Nanobody variants against a Staphylococcaceae GNAT family acetyltransferase

The target was a GNAT family acetyltransferase from Staphylococcaceae: MEIKLVDTFDNSYLDTIYKTYQSVGWLNHNKDNIESILKNSTHNVFAIHNSKVIGIGRALSDGVFNAAIYDVIVRPEYQNLKIGSRIVNDLLEQIGDVSCIHLISTTGKIEFYNKQGFKKLKTAMAIYQSEKLKMAYTE

The starting nanobody, numbered sequentially rather than by an antibody scheme, was: QLQLVESGGGLVQAGGSMRLSCAASGSISPYNMGWHRQAPGKQRELVAAIDSGRTAYDDSVKGRFTISRDNTKNTVYLQMNSLKVEDTAVYYCARGDGILLGGWDYWGQGTQVTVSS

The two are predicted to dock like this:
């Protein structure tokens, strides 16, 4: 199975990217929002198989001190092929030397990111605008 | 530790109906829930997904399958109508916890659905 990683957003792939967001249950992501967040990201990676974007990752970096990784997703039918780790590694290479690279994992993915070299934070803080999200993800 | 337990599978004739249930040992609000299936010799594929107010379906089941949830019972359902032999698969329930990083974090053990002609 030949899977290619590319780092350039191409609007011709917006439909297949949208389906990848849907494949992980992220149904609030419409095509306009997806286009906006990808264009506002400093680094993107897309895993492509048979003209489909089956995996995605994006990052925001200041290029000097801080970066954050978002939206590391792989279509379920492509899981267990190490595509997630390839995406994260590609993003880390694109970001390069900065002081720190952050992400907020789900409880089910902590071990995956530990294997990529990430460690839990002692003092992470967040504001969630939705009360439901605040109750689910904060103390 | 969250557990997802599927039930309701079995043998059904083509054209028939079946309802799958997925009971969670913890809250399913505000998480994404989904039904996946894996036919013999095929990769697992998403069948239907539901978040707080939206649903999405694979094209092969659109109009025939309906996903729904009961947050007070922590249960997700898949109503399957007009079943075809091609719908034969093990059906898995999944919960996705991520809002910034994606994926399905918890999976059930699966329930077999067999559609006979």
């Amino acid at each position: 199975m030949e899977i290619k990683l590319v780092d350039t957003f191409d609007n011709s792939y917006l439909d297949t990217i949208y389906k990848t967001y849907q494949s992980v249950g992220w149904l609030n992501h419409n095509k306009d929002n997806i286009e906006s967040i990808l264009k506002n990201s400093t680094h993107n990676v897309f895993a492509i198989h048979n003209s489909k974007v089956i995996g995605i990752g994006r990052a925001l970096s200041d290029g000097v001190f801080n970066a954050a990784i978002y939206d590391v997703i792989v279509r379920p039918e492509y899981q267990n092929l190490k595509i997630g780790s390839r995406i994260v590694n590609d993003l880390l290479e694109q970001i390069g030397d900065v002081s720190c690279i952050h992400l907020i994992s789900t409880t089910g993915k902590i071990e995956f990111y530990n294997k990529q070299g990430f460690k839990k934070l002692k003092t992470a803080m967040a504001i969630y605008q939705s009360e439901k999200l605040k109750m689910a993800y904060t103390e | 530790q969250l557990q997802l337990v599927e039930s309701g599978g079995g043998l059904v004739q083509a054209g028939g109906s079946m309802r799958l249930s997925c009971a969670a040992s913890g809250s399913i609000s505000p998480y994404n829930m989904g039904w996946h299936r894996q036919a013999p010799g095929k990769q697992r594929e998403l069948v239907a997904a539901i978040d707080s107010g939206r649903t999405a379906y694979d094209d092969s089941v659109k109009g025939r399958f309906t996903i729904s949830r009961d947050n007070t019972k922590n249960t997700v359902y898949l109503q399957m109508n007009s079943l075809k032999v091609e719908d034969t698969a093990v059906y898995y329930c999944a919960r996705g916890d991520g809002i910034l990083l994606g994926g399905w974090d918890y999976w059930g053990q699966g329930t077999q659905v067999t559609v006979s002609s």

All structures and effects below came from comparing computer predictions, and none was measured.

Trial 1 made Y31R in CDR1, and the nanobody became far less likely to bind, by the model. The tyrosine had rested against target A136 and Y137. With arginine, the nanobody could not be placed reliably, so there were no new contacts to read. A flexible, charged side chain was probably a poor substitute for a ring on this helical patch.

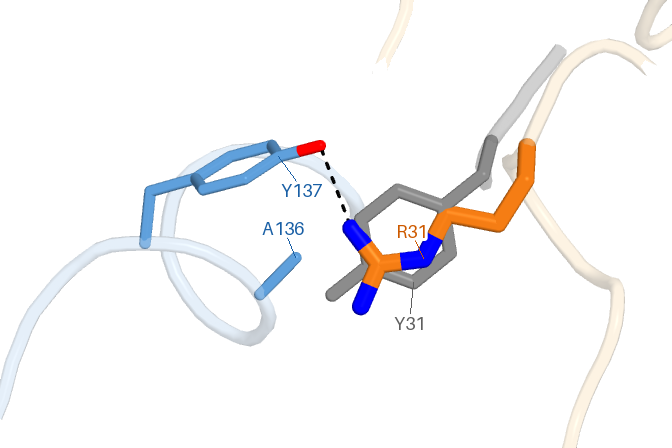
Y31R beside target A136 and Y137, with the old side chain gray, the new one orange and target residues blue. Each close-up shows one of several predicted models, with close polar atoms joined by dashes; the text counts only contacts that most of the models share.

Trial 2, L101V in CDR3, was predicted to strengthen binding over the starting design. Leucine had touched target I69, Y70, V72, L103, I104, S105 and Y113, of which valine kept only V72, S105 and Y113. More contact was therefore not automatically better, and a compact, beta-branched side chain may have fitted with less strain. This variant became the baseline.

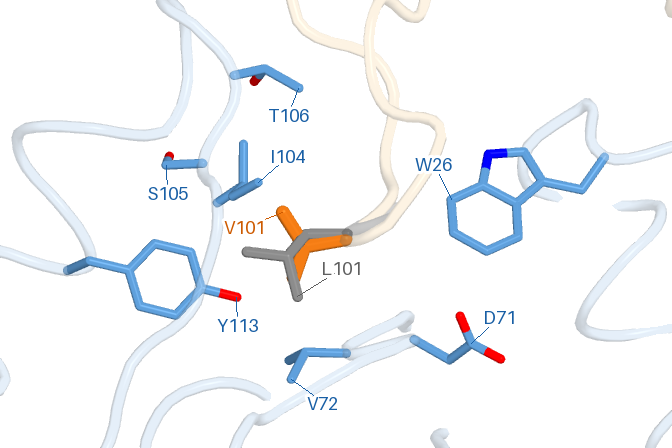
L101V among target V72, I104, S105 and Y113.

In trial 3, R54K+V101I, the predicted effect was positive. In CDR2, lysine stayed against target L27 and N28 but lacked arginine's hydrogen bond to N28. Binder D51 gained hydrogen bonds to that asparagine and to the backbone of target L27. Isoleucine kept valine's branching and contacts while also reaching target T106. Either mutation could have been responsible, and both entered the baseline.

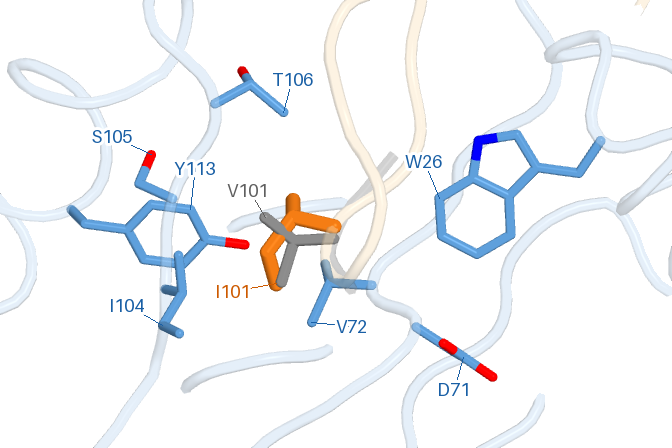
V101I with target V72, S105, T106 and Y113.

Trial 4 combined L100I+Y106R in CDR3 and was predicted to weaken binding greatly. Like leucine, isoleucine lay against target Y70 and I104 and made a backbone hydrogen bond with target D71. Binder residue 106 only grazed the target before and after. Farther off, binder D97 lost its hydrogen bonds to target T107 and Y137. Contacts at the mutated positions did not explain so large a drop, and the pair was discarded.

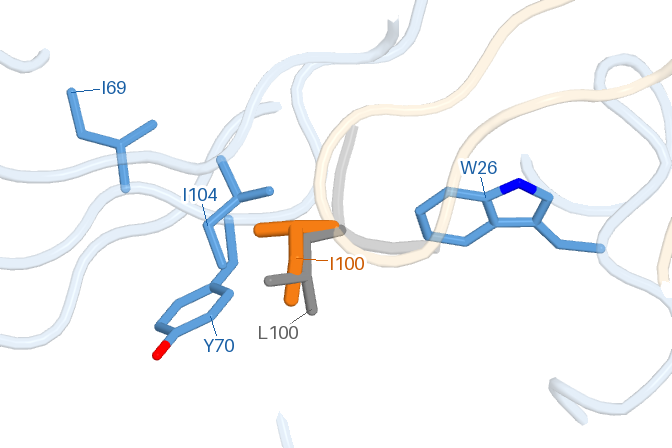
L100I near target W26, I69, Y70 and I104.

With D97T in CDR3, trial 5 had a strongly negative predicted effect. Threonine kept the backbone hydrogen bond to target Y137 and leaned on target T106, but lost aspartate's bond to target T107. Neighbouring binder G98 also lost its bond to target W26, and binder I99 its contact with target Y128. Aspartate may thus have helped to set the shape of this stretch of loop, and it stayed.

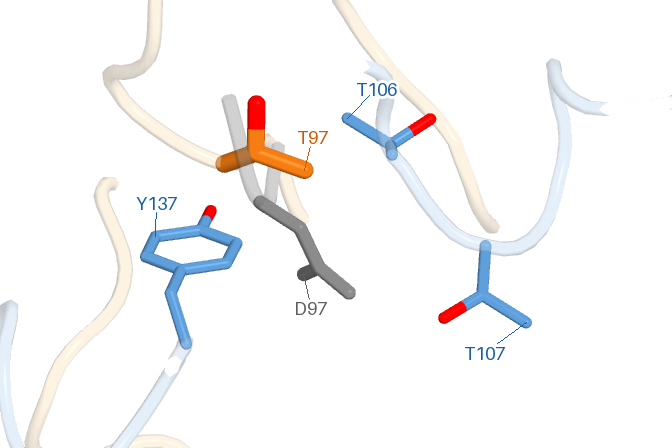
D97T alongside target T106, T107 and Y137.

Trial 6, A56S+L100F, left predicted binding essentially unchanged. Serine in CDR2 kept alanine's contact with target L27 and added a hydrogen bond to target Q22. Phenylalanine preserved leucine's interactions and extended to target Y128. Meanwhile, binder I101 lost touch with target T106, and binder D105 lost a hydrogen bond to the backbone of target G108. Gains and losses may have cancelled, and neither mutation was kept.

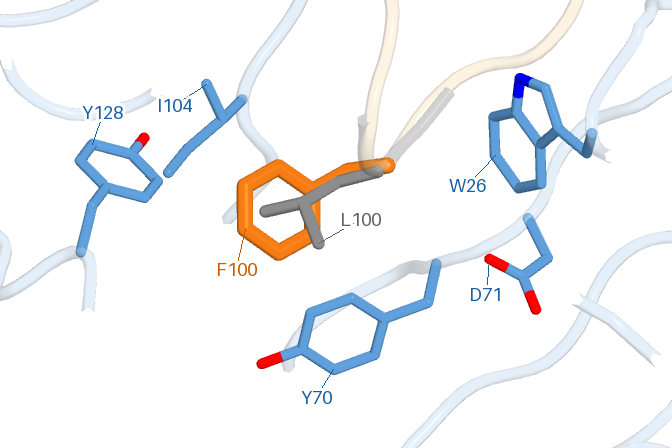
L100F with target Y70, D71, I104 and Y128.

Trial 7 introduced I101F+G103E in CDR3, giving a design less likely to bind, by the model. Phenylalanine still met target V72 and Y113 but traded target S105 and T106 for K109 and F112. Where glycine had only brushed target V24, glutamate formed a salt bridge with target K109. Binder D105, however, lost its packing against target T106 and its bond to target G108. The added bulk may have displaced the loop, though the two mutations could not be judged separately. The baseline stood.

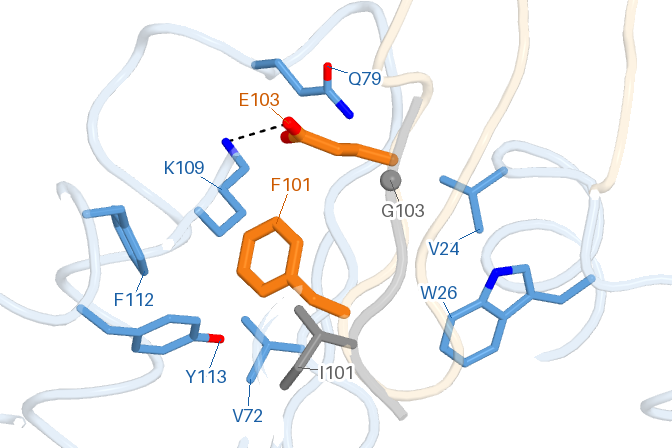
I101F+G103E amid target V24, V72, K109, F112 and Y113.

Trial 8, P30D+I99W, was predicted to weaken binding sharply. In CDR1, proline had touched target K132 and A136, whereas aspartate touched only K132. In CDR3, tryptophan kept isoleucine's contact with target Y128 but exchanged target Y137 for L133. Binder Y31 also came away from target Y137. Losing proline's rigidity or inserting a large ring could each have disturbed the fit against this helix, and both mutations were dropped.

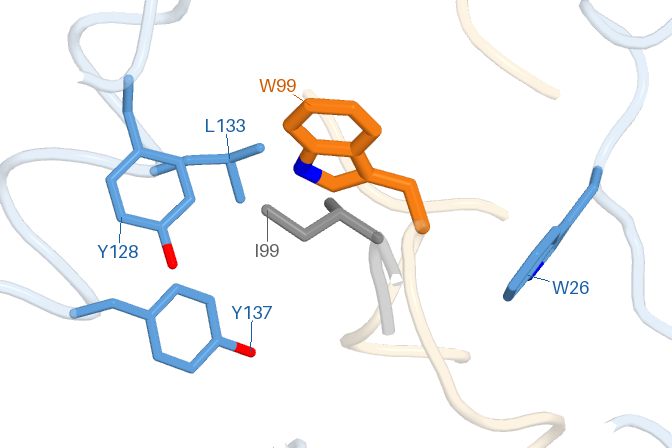
I99W beside target Y128, L133 and Y137.

For trial 9, S29W+G98L, the predicted effect was negative. Serine in CDR1 had hardly reached target K132, while tryptophan settled on target M135. Leucine in CDR3 met target K132, L133 and Y137. Backbone hydrogen bonds also swapped partners, with binder residue 98 moving from target W26 to Y137 and binder D97 doing the reverse. This suggested that the extra packing came at the price of a rearranged loop. Neither mutation was carried forward.

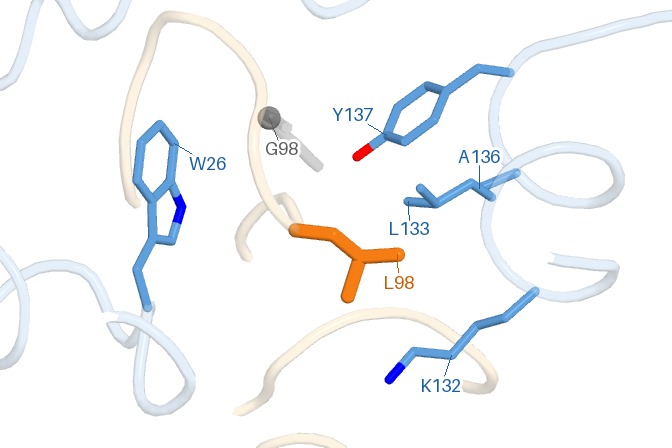
G98L with target W26, K132, L133 and Y137, the old binder laid onto the new pose.

Trial 10 paired N32R+D105H, and the model rated the result much less likely to bind. Arginine in CDR1 kept asparagine's hydrogen bond to the backbone of target V24 and its contact with target G25, and added target W26. In CDR3, aspartate had hydrogen-bonded to target T106 and the backbone of G108, but histidine merely lay against target K109. Losing those polar links was a plausible cause, although the arginine could also have contributed. The baseline was unchanged.

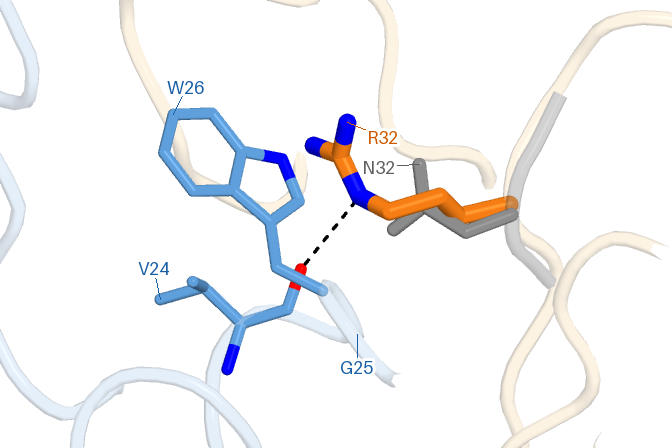
N32R next to target V24, G25 and W26.

Trial 11, A49I+I101V, was predicted to weaken binding. In CDR2, isoleucine added target G25 to alanine's contact with target L27, while nearby binder D51 lost its bond to target N28. In CDR3, valine held target V72 and Y113 but let go of S105 and T106. The result fitted a preference for isoleucine at binder position 101, yet crowding at position 49 could have explained it too. The pair was set aside.

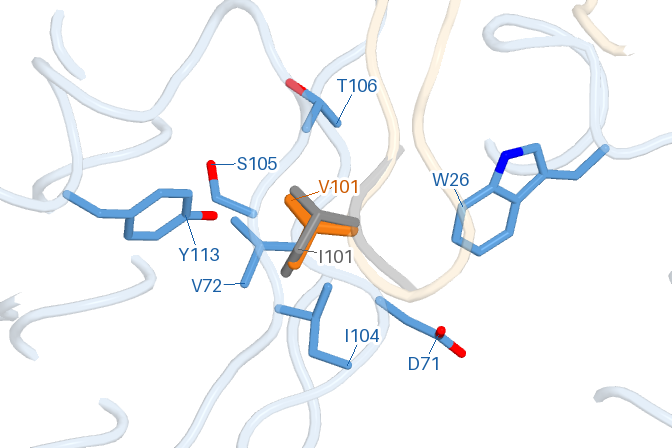
I101V among target V72, S105, T106 and Y113.

Trial 12 made S52G+L100Y, and the nanobody became more likely to bind, by the model. Serine in CDR2 had only skimmed target K132, and glycine made no consistent contact. Tyrosine retained leucine's interactions with target Y70, I104 and D71, and both packed against and hydrogen-bonded to target Y128. Its hydroxyl may have supplied what phenylalanine lacked in trial 6, but the accompanying mutations differed. Binder D97 lost its bond to target T107 here too, so that loss alone was unlikely to explain trial 5. Both mutations joined the baseline.

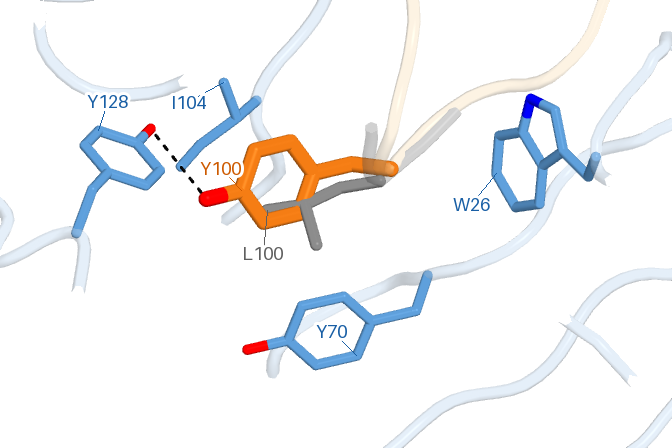
L100Y near target W26, Y70, I104 and Y128.

In trial 13, N32D in CDR1 had a large negative predicted effect. Asparagine had touched target G25 and hydrogen-bonded to the backbone of target V24, whereas the aspartate variant gave no dependable arrangement of the complex. The two side chains are nearly the same size, but aspartate is charged and cannot donate a hydrogen bond to a backbone carbonyl, which may have been the difficulty. Asparagine was retained.

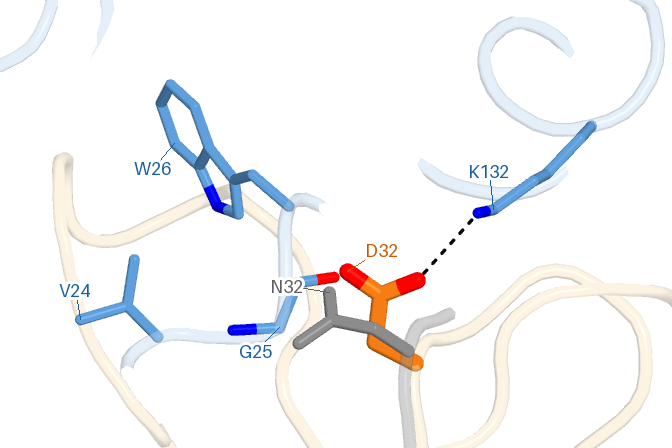
N32D with target V24, G25, W26 and K132.

Trial 14, Y100G, was predicted to weaken binding severely. The packing against target Y70, I104 and Y128 disappeared, along with the hydrogen bonds to target D71 and Y128, leaving only glancing contact with target W26 and V72. A new salt bridge between binder D105 and target K109 did not compensate. As a single mutation, this gave direct support for keeping a substantial side chain at position 100, and tyrosine stayed.

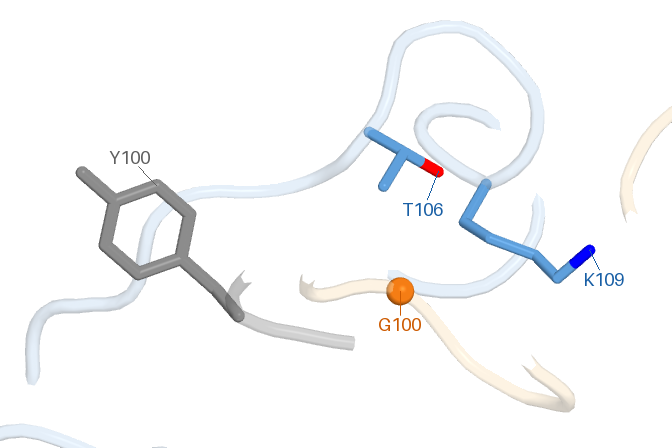
Y100G with target T106 and K109, the old binder laid onto the new pose.

Trial 15, I99G+Y100G, left the design far less likely to bind than the baseline, by the model. Isoleucine had lain against target Y128, L133 and Y137, while its replacement scarcely reached target I104. Glycine at binder position 100 kept the backbone bond with target D71 this time, but none of tyrosine's packing. That bond was apparently insufficient in a stripped, more flexible loop. Because Y100G was already very damaging alone, the cost of I99G remained uncertain. Neither mutation was kept.

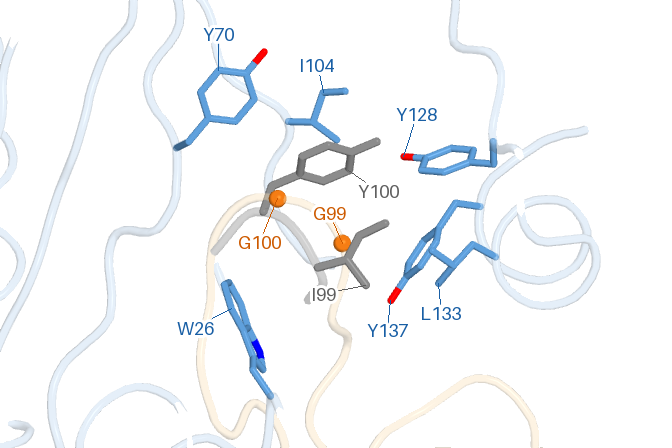
I99G+Y100G beside target Y70, I104, Y128, L133 and Y137.

The best design overall came from trial 12 and differed from the start by S52G+R54K+L100Y+L101I. It was predicted to be far more likely to bind than the starting nanobody, with moderate confidence in its modelled interface.

Its sequence was: QLQLVESGGGLVQAGGSMRLSCAASGSISPYNMGWHRQAPGKQRELVAAIDGGKTAYDDSVKGRFTISRDNTKNTVYLQMNSLKVEDTAVYYCARGDGIYIGGWDYWGQGTQVTVSS

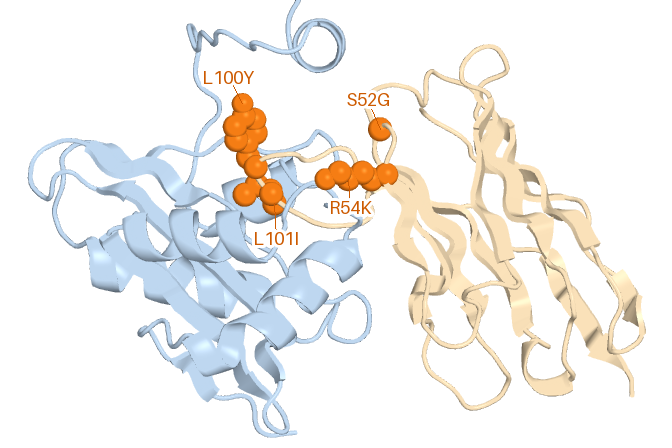
The whole final complex, with the target pale blue, the binder pale orange and the side chains that differ from the start as orange spheres.

Against this target, the predictions favored an interface carried by a hydrophobic stretch of CDR3. Binder I99 lay against target Y128, L133 and Y137. Position 100 did best with a tyrosine that covered target Y70 and I104 and hydrogen-bonded to Y128. Position 101 suited a beta-branched aliphatic residue against target V72 and Y113, with valine preferred to leucine and isoleucine present in the best design. Backbone hydrogen bonds from binder residues 100 and 102 to target D71 and V72 accompanied this packing.

Around that core, the predictions favored keeping the binder's aromatic Y31, neutral amide N32 and acidic D97, each supported by a single mutation. Support for binder P30, G52, K54, G98, I99 and D105 came only from paired mutations and was less certain. The clearest things to avoid were arginine at binder position 31, aspartate at 32, threonine at 97 and glycine at 100. Designs with bulkier residues at 98, 99 or 101 were also disfavored, in each case alongside another mutation, even though those side chains made new contacts.